# Editing a nanobody against the flagellar protein FlbD

The target was the flagellar protein FlbD from Bacillota, possibly a single domain of it.

Target sequence: MITVHRLNGEEFLINPHLIEIIEAAPDTTISLVTGRKLIVKTPVPDIIAQIIEYRRLIGNRNFSEYEGTNKV

Starting nanobody, numbered sequentially along the chain: QVQLVESGGGSVQAGGSLRLSCAASGNVSILLVMGWFRQGPGKEREGVASITRELDHEYYTDSVKGRFTISQDNAKNTIYLQMNSLKPEDTAMYFCAGAKKFHMHAMRPENWDYWGRGTQVTVSS

This is the structural model for those sequences.
């Protein structure tokens, strides 16, 4: 699970398998595979880092390009 | 507005090595990810490798794992592709690309915002 904060500061969790796109515009926007968009105050790099760590811990092959394969 | 310029292409024999460079200029701070794509004769453009600028996280397509290494020098706004153990099937036009958004399916060309003009790599048998 990925931890993010709403604009009002409320913490909530996102299932990273639902995430398609992350961008800043100007607030962080998370686009889900369903077409929904979530606006959060959590910086983009923090979310990307959590996704990378989540993928490492679970070994899920369904996540794509940011799983390192040749680097220790 | 970002400009990407590739260099380092050329011709080598199978088993040889080449190192590609891609220098980014302009508003480079908007880029989250940089990477390499290639297009071989009669083939669609395919992803090769990518790297996250702030996290230094590398990704490789299966066909190049263990042979190619992506790296970056963010002080020079430059990424590199070290290509070792080259095969004739690696023959392609190689393109540098940059993205403003982090896509979970980033190795699809339509998910990238900026492109270089390409540099030719030819591997003879």
């Amino acid at each position: 699970m990925i931890t993010v904060h709403r604009l009002n500061g409320e913490e909530f969790l996102i299932n990273p398998h639902l995430i398609e796109i992350i961008e800043a515009a100007p607030d962080t926007t998370i686009s889900l595979v369903t077409g929904r968009k979530l606006i959060v105050k959590t910086p983009v790099p923090d979310i990307i880092a959590q996704i990378i760590e989540y993928r490492r811990l679970i070994g899920n092959r369904n996540f794509s390009e940011y799983e390192g394969t040749n680097k220790v | 507005q970002v400009q990407l310029v590739e260099s380092g292409g050329g011709s080598v024999q199978a088993g040889g090595s080449l190192r590609l460079s891609c220098a980014a200029s302009g508003n480079v701070s908007i880029l989250l990810v940089m990477g390499w794509f290639r297009q071989g004769p009669g083939k669609e453009r395919e992803g090769v490798a990518s790297i996250t600028r702030e996290l230094d996280h590398e990704y490789y397509t299966d066909s190049v794992k263990g042979r190619f290494t992506i790296s970056q020098d963010n002080a020079k706004n430059t990424i590199y592709l070290q290509m070792n153990s080259l095969k004739p099937e690696d023959t392609a036009m190689y393109f540098c690309a940059g993205a403003k958004k982090f896509h979970m399916h980033a190795m699809r060309p339509e998910n990238w915002d900026y492109w270089g003009r390409g540099t030719q790599v030819t591997v003879s048998s």

Every structure and change in binding described here was computed, not measured.

1. The first variant combined S50G, T52K and Y59Q in CDR2 with M104V in CDR3, and was predicted to bind far worse. It had no reliable pose. In the parent, Met104 lay against target Ile19, Glu20, Ile51 and Phe63, and Tyr59 touched target Ser64. Short, branched valine may not have filled methionine's place, though any of the edits could have contributed.

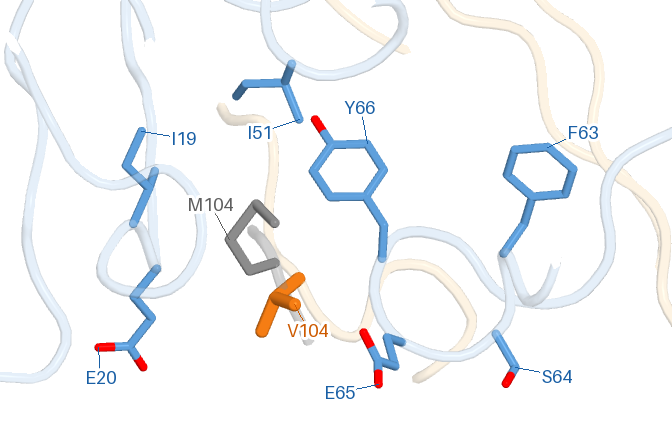
M104V near target Ile19, Glu20, Ile51 and Phe63, with the old side chain gray, the new one orange and target residues blue. Dashes in these pictures mark polar contacts in a single prediction; some don't hold up in repeat predictions, and the text doesn't count them.

2. K101I, alone in CDR3, brought a large predicted loss. The binder's lysine had rested against target Ile21 and formed a salt bridge with Glu23. Isoleucine has neither the reach nor the charge for that pairing, which may explain why no convincing complex emerged.

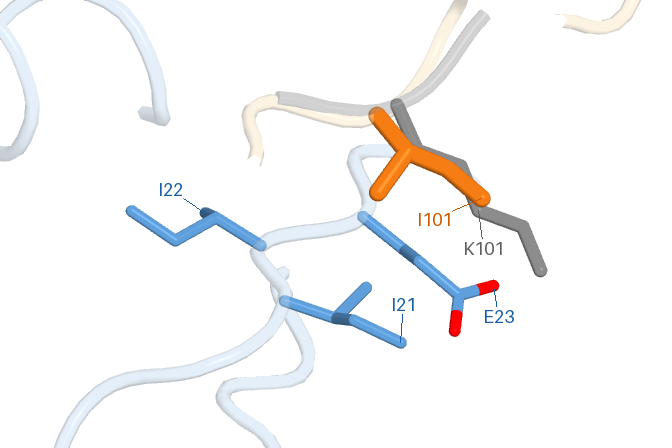
K101I beside target Ile21, Ile22 and Glu23.

3. With T52N and Y59I in CDR2 and K101Y and A106T in CDR3, computed binding went down sharply. The binding mode became uncertain. Binder Thr52 and Ala106 had made no lasting contact, but removing Lys101 again took away the partner of target Glu23, a plausible cause given the previous variant.

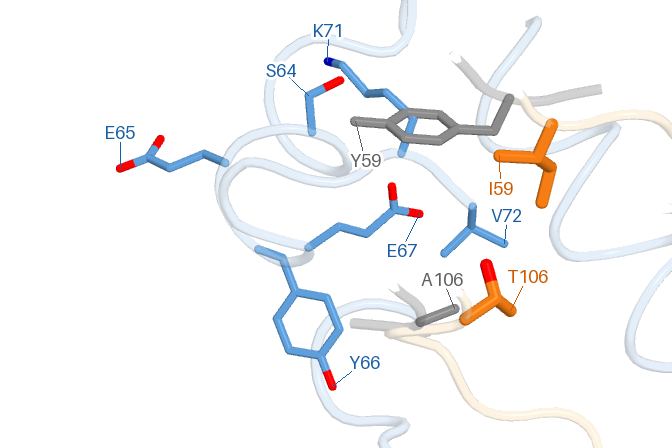
Y59I and A106T with target Ser64 to Glu67, Lys71 and Val72.

4. E58P in CDR2 came out ahead in the prediction and became the parent. Neither residue touched the target consistently, so direct contacts did not explain the gain. Proline restricts the backbone and may have steadied the loop. The pose shifted, leaving binder Met104 with a backbone hydrogen bond to target Arg55.

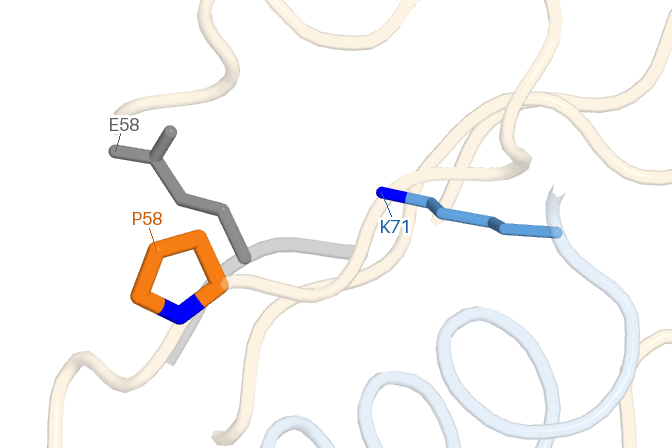
E58P shown with target Lys71.

5. Next came E54L in CDR2 with K101R, F102L and M104L in CDR3, a set far inferior by the score. Binder Arg101 kept the positive charge but formed no salt bridge with target Glu23. Leu102 lost its packing against target Ile22, and Leu104 touched Ile22 but lost Ile51. The backbone hydrogen bonds survived and Leu54 still met target Pro45, so poorer side-chain fit in CDR3 was a likely factor.

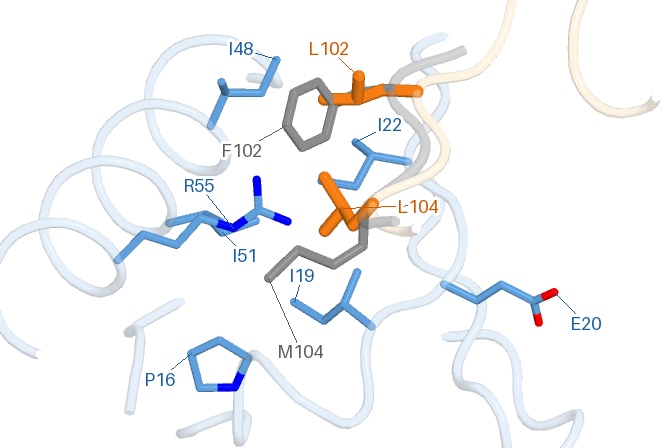
M104L and F102L among target Ile19, Glu20, Ile22, Ile48, Ile51 and Arg55.

6. The CDR2 edit H57F was predicted to bind worse. Both rings leaned on Ile52 in the target's helix, although the pose moved. The contacts offered no clear reason, but a larger, more hydrophobic ring was evidently no advantage beside this isoleucine.

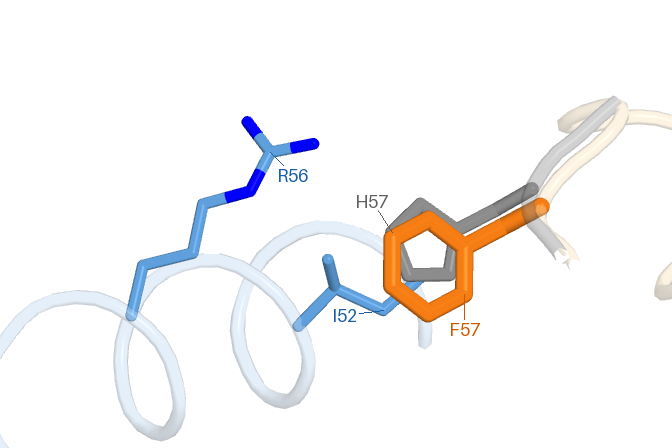
H57F next to target Ile52 and Arg56.

7. Computed binding went down with L55M, also in CDR2. The binder's leucine had covered Ile48 and Ala49 on the same target helix. Methionine kept both and reached Pro45 in a shifted pose, so the added contact did not pay off, perhaps because a more flexible side chain costs more to hold still.

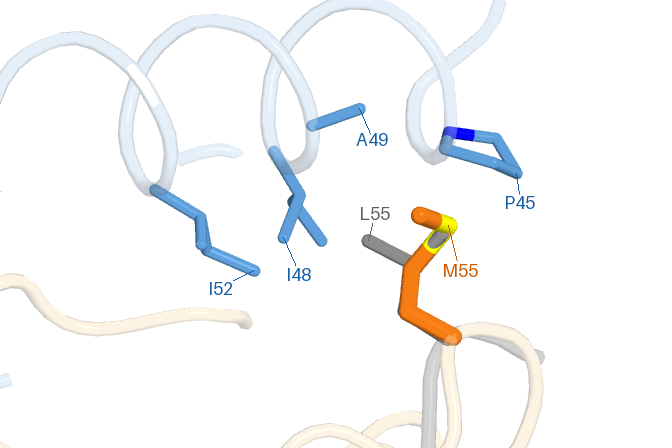
L55M against target Pro45, Ile48, Ala49 and Ile52.

8. Pairing L55M with H105Y in CDR3 gave a large predicted loss. Binder Met55 now touched target Ile48, Ala49 and Ile52, while Tyr105 met target Glu20 and Glu67, where histidine had made no stable contact. The drop exceeded that of L55M alone, suggesting that the bulky tyrosine sat poorly between these acidic residues.

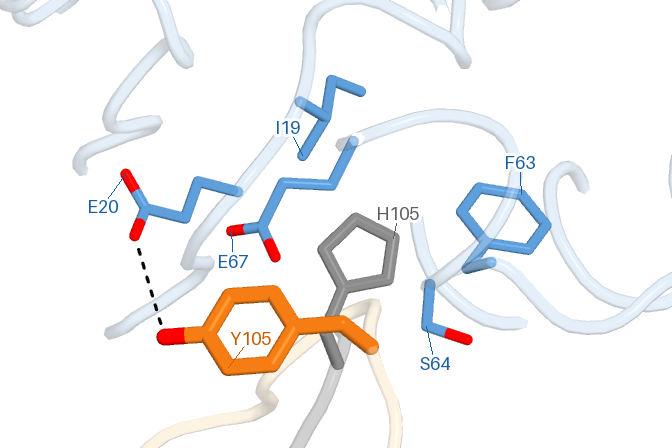
H105Y near target Ile19, Glu20, Phe63, Ser64 and Glu67.

9. A variant carrying T52Y, E54F and L55W in CDR2, plus K101N in CDR3, came out far behind in the prediction. No dependable pose was found. Large aromatics replaced smaller binder residues facing target Pro45, Ile48 and Ala49, and the salt bridge to target Glu23 lost its lysine. Crowding, lost charge or both could have been responsible.

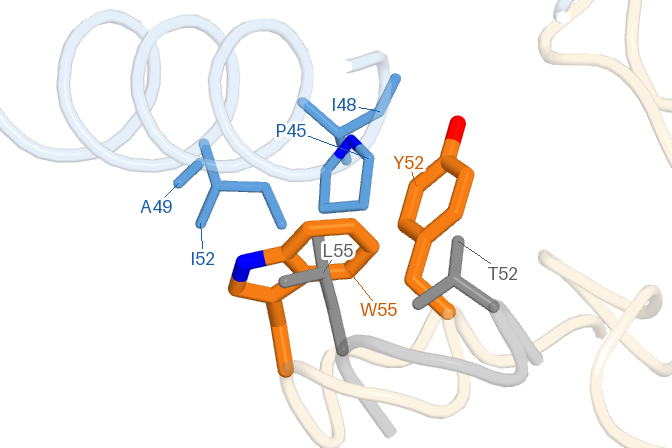
L55W and T52Y with target Pro45, Ile48, Ala49 and Ile52.

10. E54Y, L55F and H57L in CDR2, together with H103Y in CDR3, were predicted to bind much worse. The original residues had lined the target's helix from Pro45 to Ile52, with binder His103 against the strand at Glu20 and Ile21. Lys101 was retained, yet the variant could not be placed with confidence, so added bulk alone may have been enough to disrupt the fit.

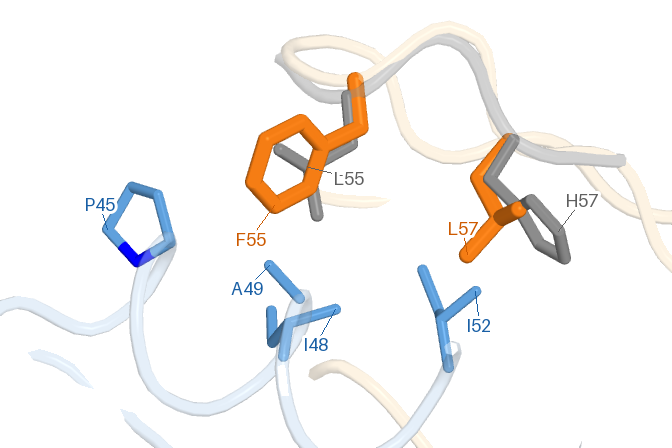
L55F and H57L, with the variant laid onto the parent's pose, beside target Pro45, Ile48, Ala49 and Ile52.

11. The single CDR2 edit T52S produced a large predicted loss. Binder Thr52 had only grazed target Ile48, and serine lost that touch as the pose moved. So faint a contact hardly explained the outcome, and threonine's extra methyl group may instead have supported the loop's shape.

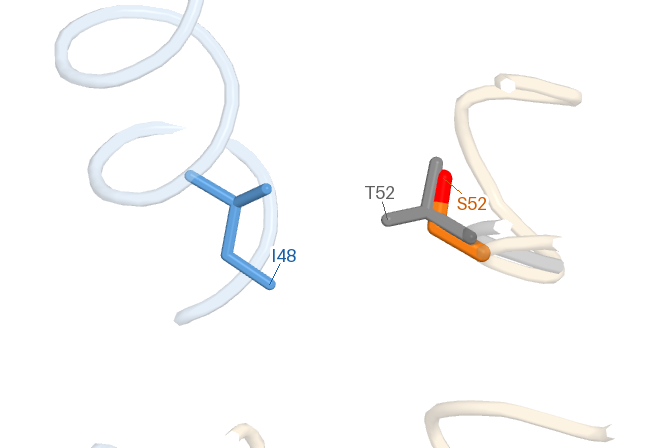
T52S near target Ile48.

12. When L32I in CDR1 was joined by L55F in CDR2, computed binding fell steeply. Binder Leu32 had brushed target Ile22 and Val44, and Leu55 had sat on Ile48 and Ala49. As with the earlier aromatics at position 55, no trustworthy pose remained, though the edit to Leu32 could have shared the blame.

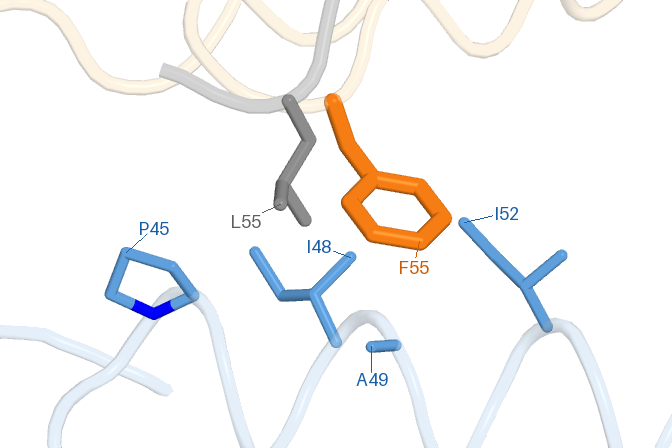
L55F facing target Pro45, Ile48, Ala49 and Ile52.

13. L32F in CDR1 was far inferior by the score. The ring made firmer contact with target Val44 than leucine had, but lost the light touch on Ile22. The binder shifted, and its Arg108 gained a salt bridge to target Glu67. Neither addition compensated, perhaps because the ring pushed the nanobody out of a better position.

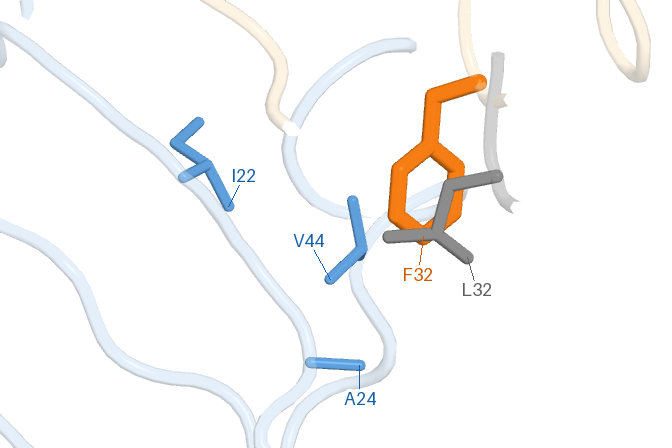
L32F beside target Ile22, Ala24 and Val44.

14. E54V in CDR2 with F102L in CDR3 came out far behind in the prediction. Binder Val54 still met target Pro45, and Leu102 kept the contacts with target Ile22 and Ile48 and the backbone hydrogen bond to Ile22. The pose shifted, bringing binder His105 against target Glu20. The contacts left the loss unexplained, though leucine may have filled the space between strand and helix less fully than phenylalanine.

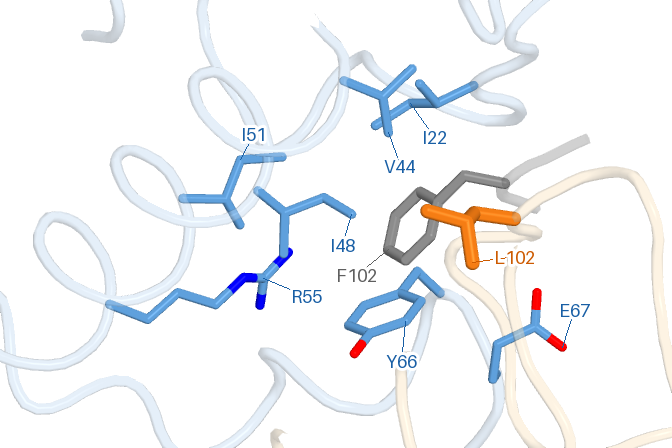
F102L among target Ile22, Val44, Ile48, Ile51, Arg55, Tyr66 and Glu67.

15. E54Q in CDR2 and N111H in CDR3 yielded a predicted gain, and both were carried forward. Binder Gln54 rested on target Pro45 as glutamate had, while position 111 stayed clear of the target. Shedding a charge beside a nonpolar proline ring may have helped, but the edits were not tested separately.

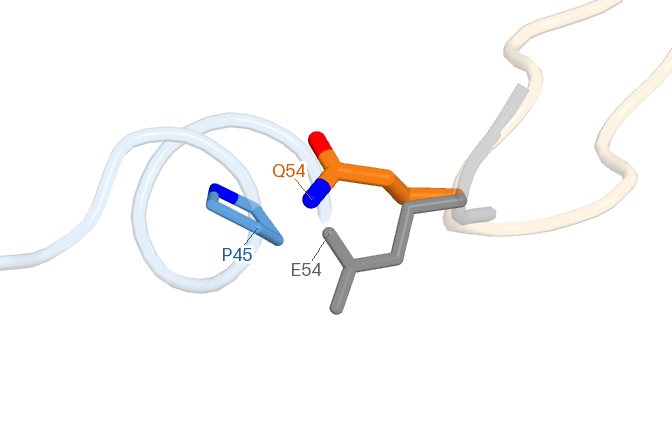
E54Q against target Pro45.

16. The CDR2 pair L55I and Y59L was predicted to bind worse than this new parent. Binder Ile55 kept target Ile48 but lost Ala49, possibly because isoleucine branches closer to the backbone. In the altered pose, binder Thr52 settled against Ile48, and Leu59 skimmed target Val72, where tyrosine had by then held no lasting contact.

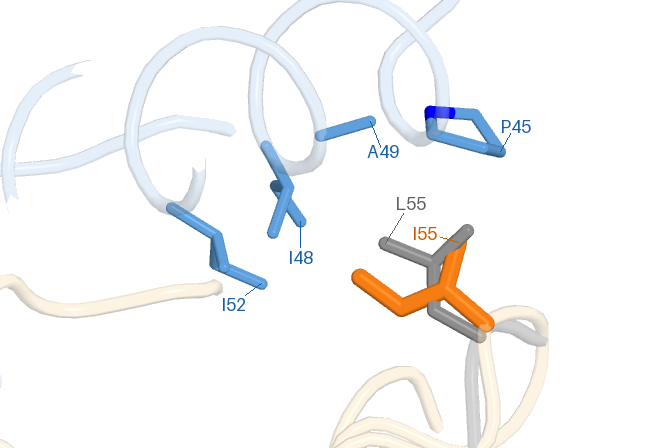
L55I, with the parent laid onto the new pose, near target Pro45, Ile48, Ala49 and Ile52.

17. With I30S in CDR1, L55N in CDR2, and H105D and A106N in CDR3, computed binding went up, and all were kept. As the pose shifted, binder Asn55 gave up target Ala49, retained Ile48, reached Ile52 and hydrogen-bonded to the backbone of Pro45. Asp105 dropped histidine's contact with target Glu65, while positions 30 and 106 remained off the interface. The new hydrogen bond was an appealing explanation, but no variant isolated it.

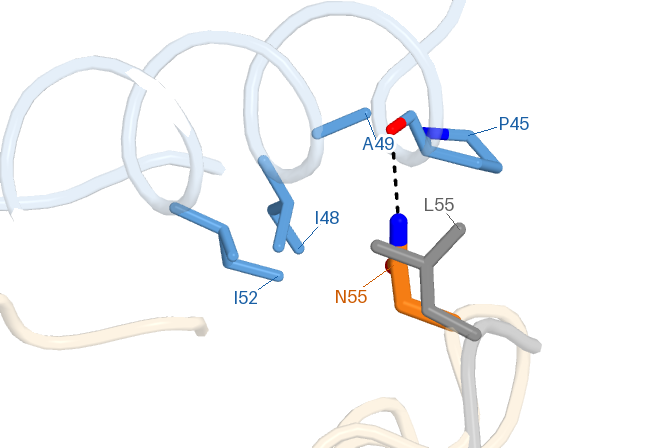
L55N with target Pro45, Ile48, Ala49 and Ile52.

That last variant was the best overall. It carried I30S, E54Q, L55N, E58P, H105D, A106N and N111H, had a confidently modelled interface, and was predicted to bind far better than the starting nanobody.

Final sequence: QVQLVESGGGSVQAGGSLRLSCAASGNVSSLLVMGWFRQGPGKEREGVASITRQNDHPYYTDSVKGRFTISQDNAKNTIYLQMNSLKPEDTAMYFCAGAKKFHMDNMRPEHWDYWGRGTQVTVSS

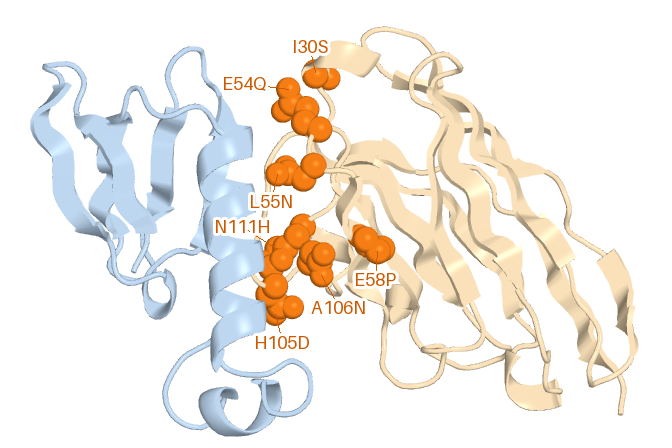
The final complex, with the target pale blue, the binder pale orange and side chains that differ from the start as orange spheres.

Along the target's strand from Glu20 to Glu23, the predictions favored leaving CDR3 positions 101 to 104 as they began. Binder Phe102 and Met104 made backbone hydrogen bonds to target Ile22 and Glu20, while their large hydrophobic side chains reached Ile48 and Ile51. His103 lay against target Ile21. Position 101 did best with lysine, next to target Ile21 and Glu23, although the salt bridge was not evident in the final model.

Against the target's helix from Val44 to Ile52, the predictions favored modestly sized side chains, several of them polar: binder Leu32 at Val44, neutral Gln54 at Pro45, Asn55 bonding to the helix backbone, and His57 at Ile52. Threonine at binder position 52 and proline at 58 were also preferred, perhaps for the shape they gave CDR2.

The edits to avoid, by these predictions, were replacing Lys101, trimming Thr52, and putting larger aromatics at binder positions 32, 57 or 105. Aromatics at 54 or 55 and substitutes for Phe102 or Met104 also fared poorly, though only ever alongside other edits. Extra hydrophobic contact did not by itself improve predicted binding.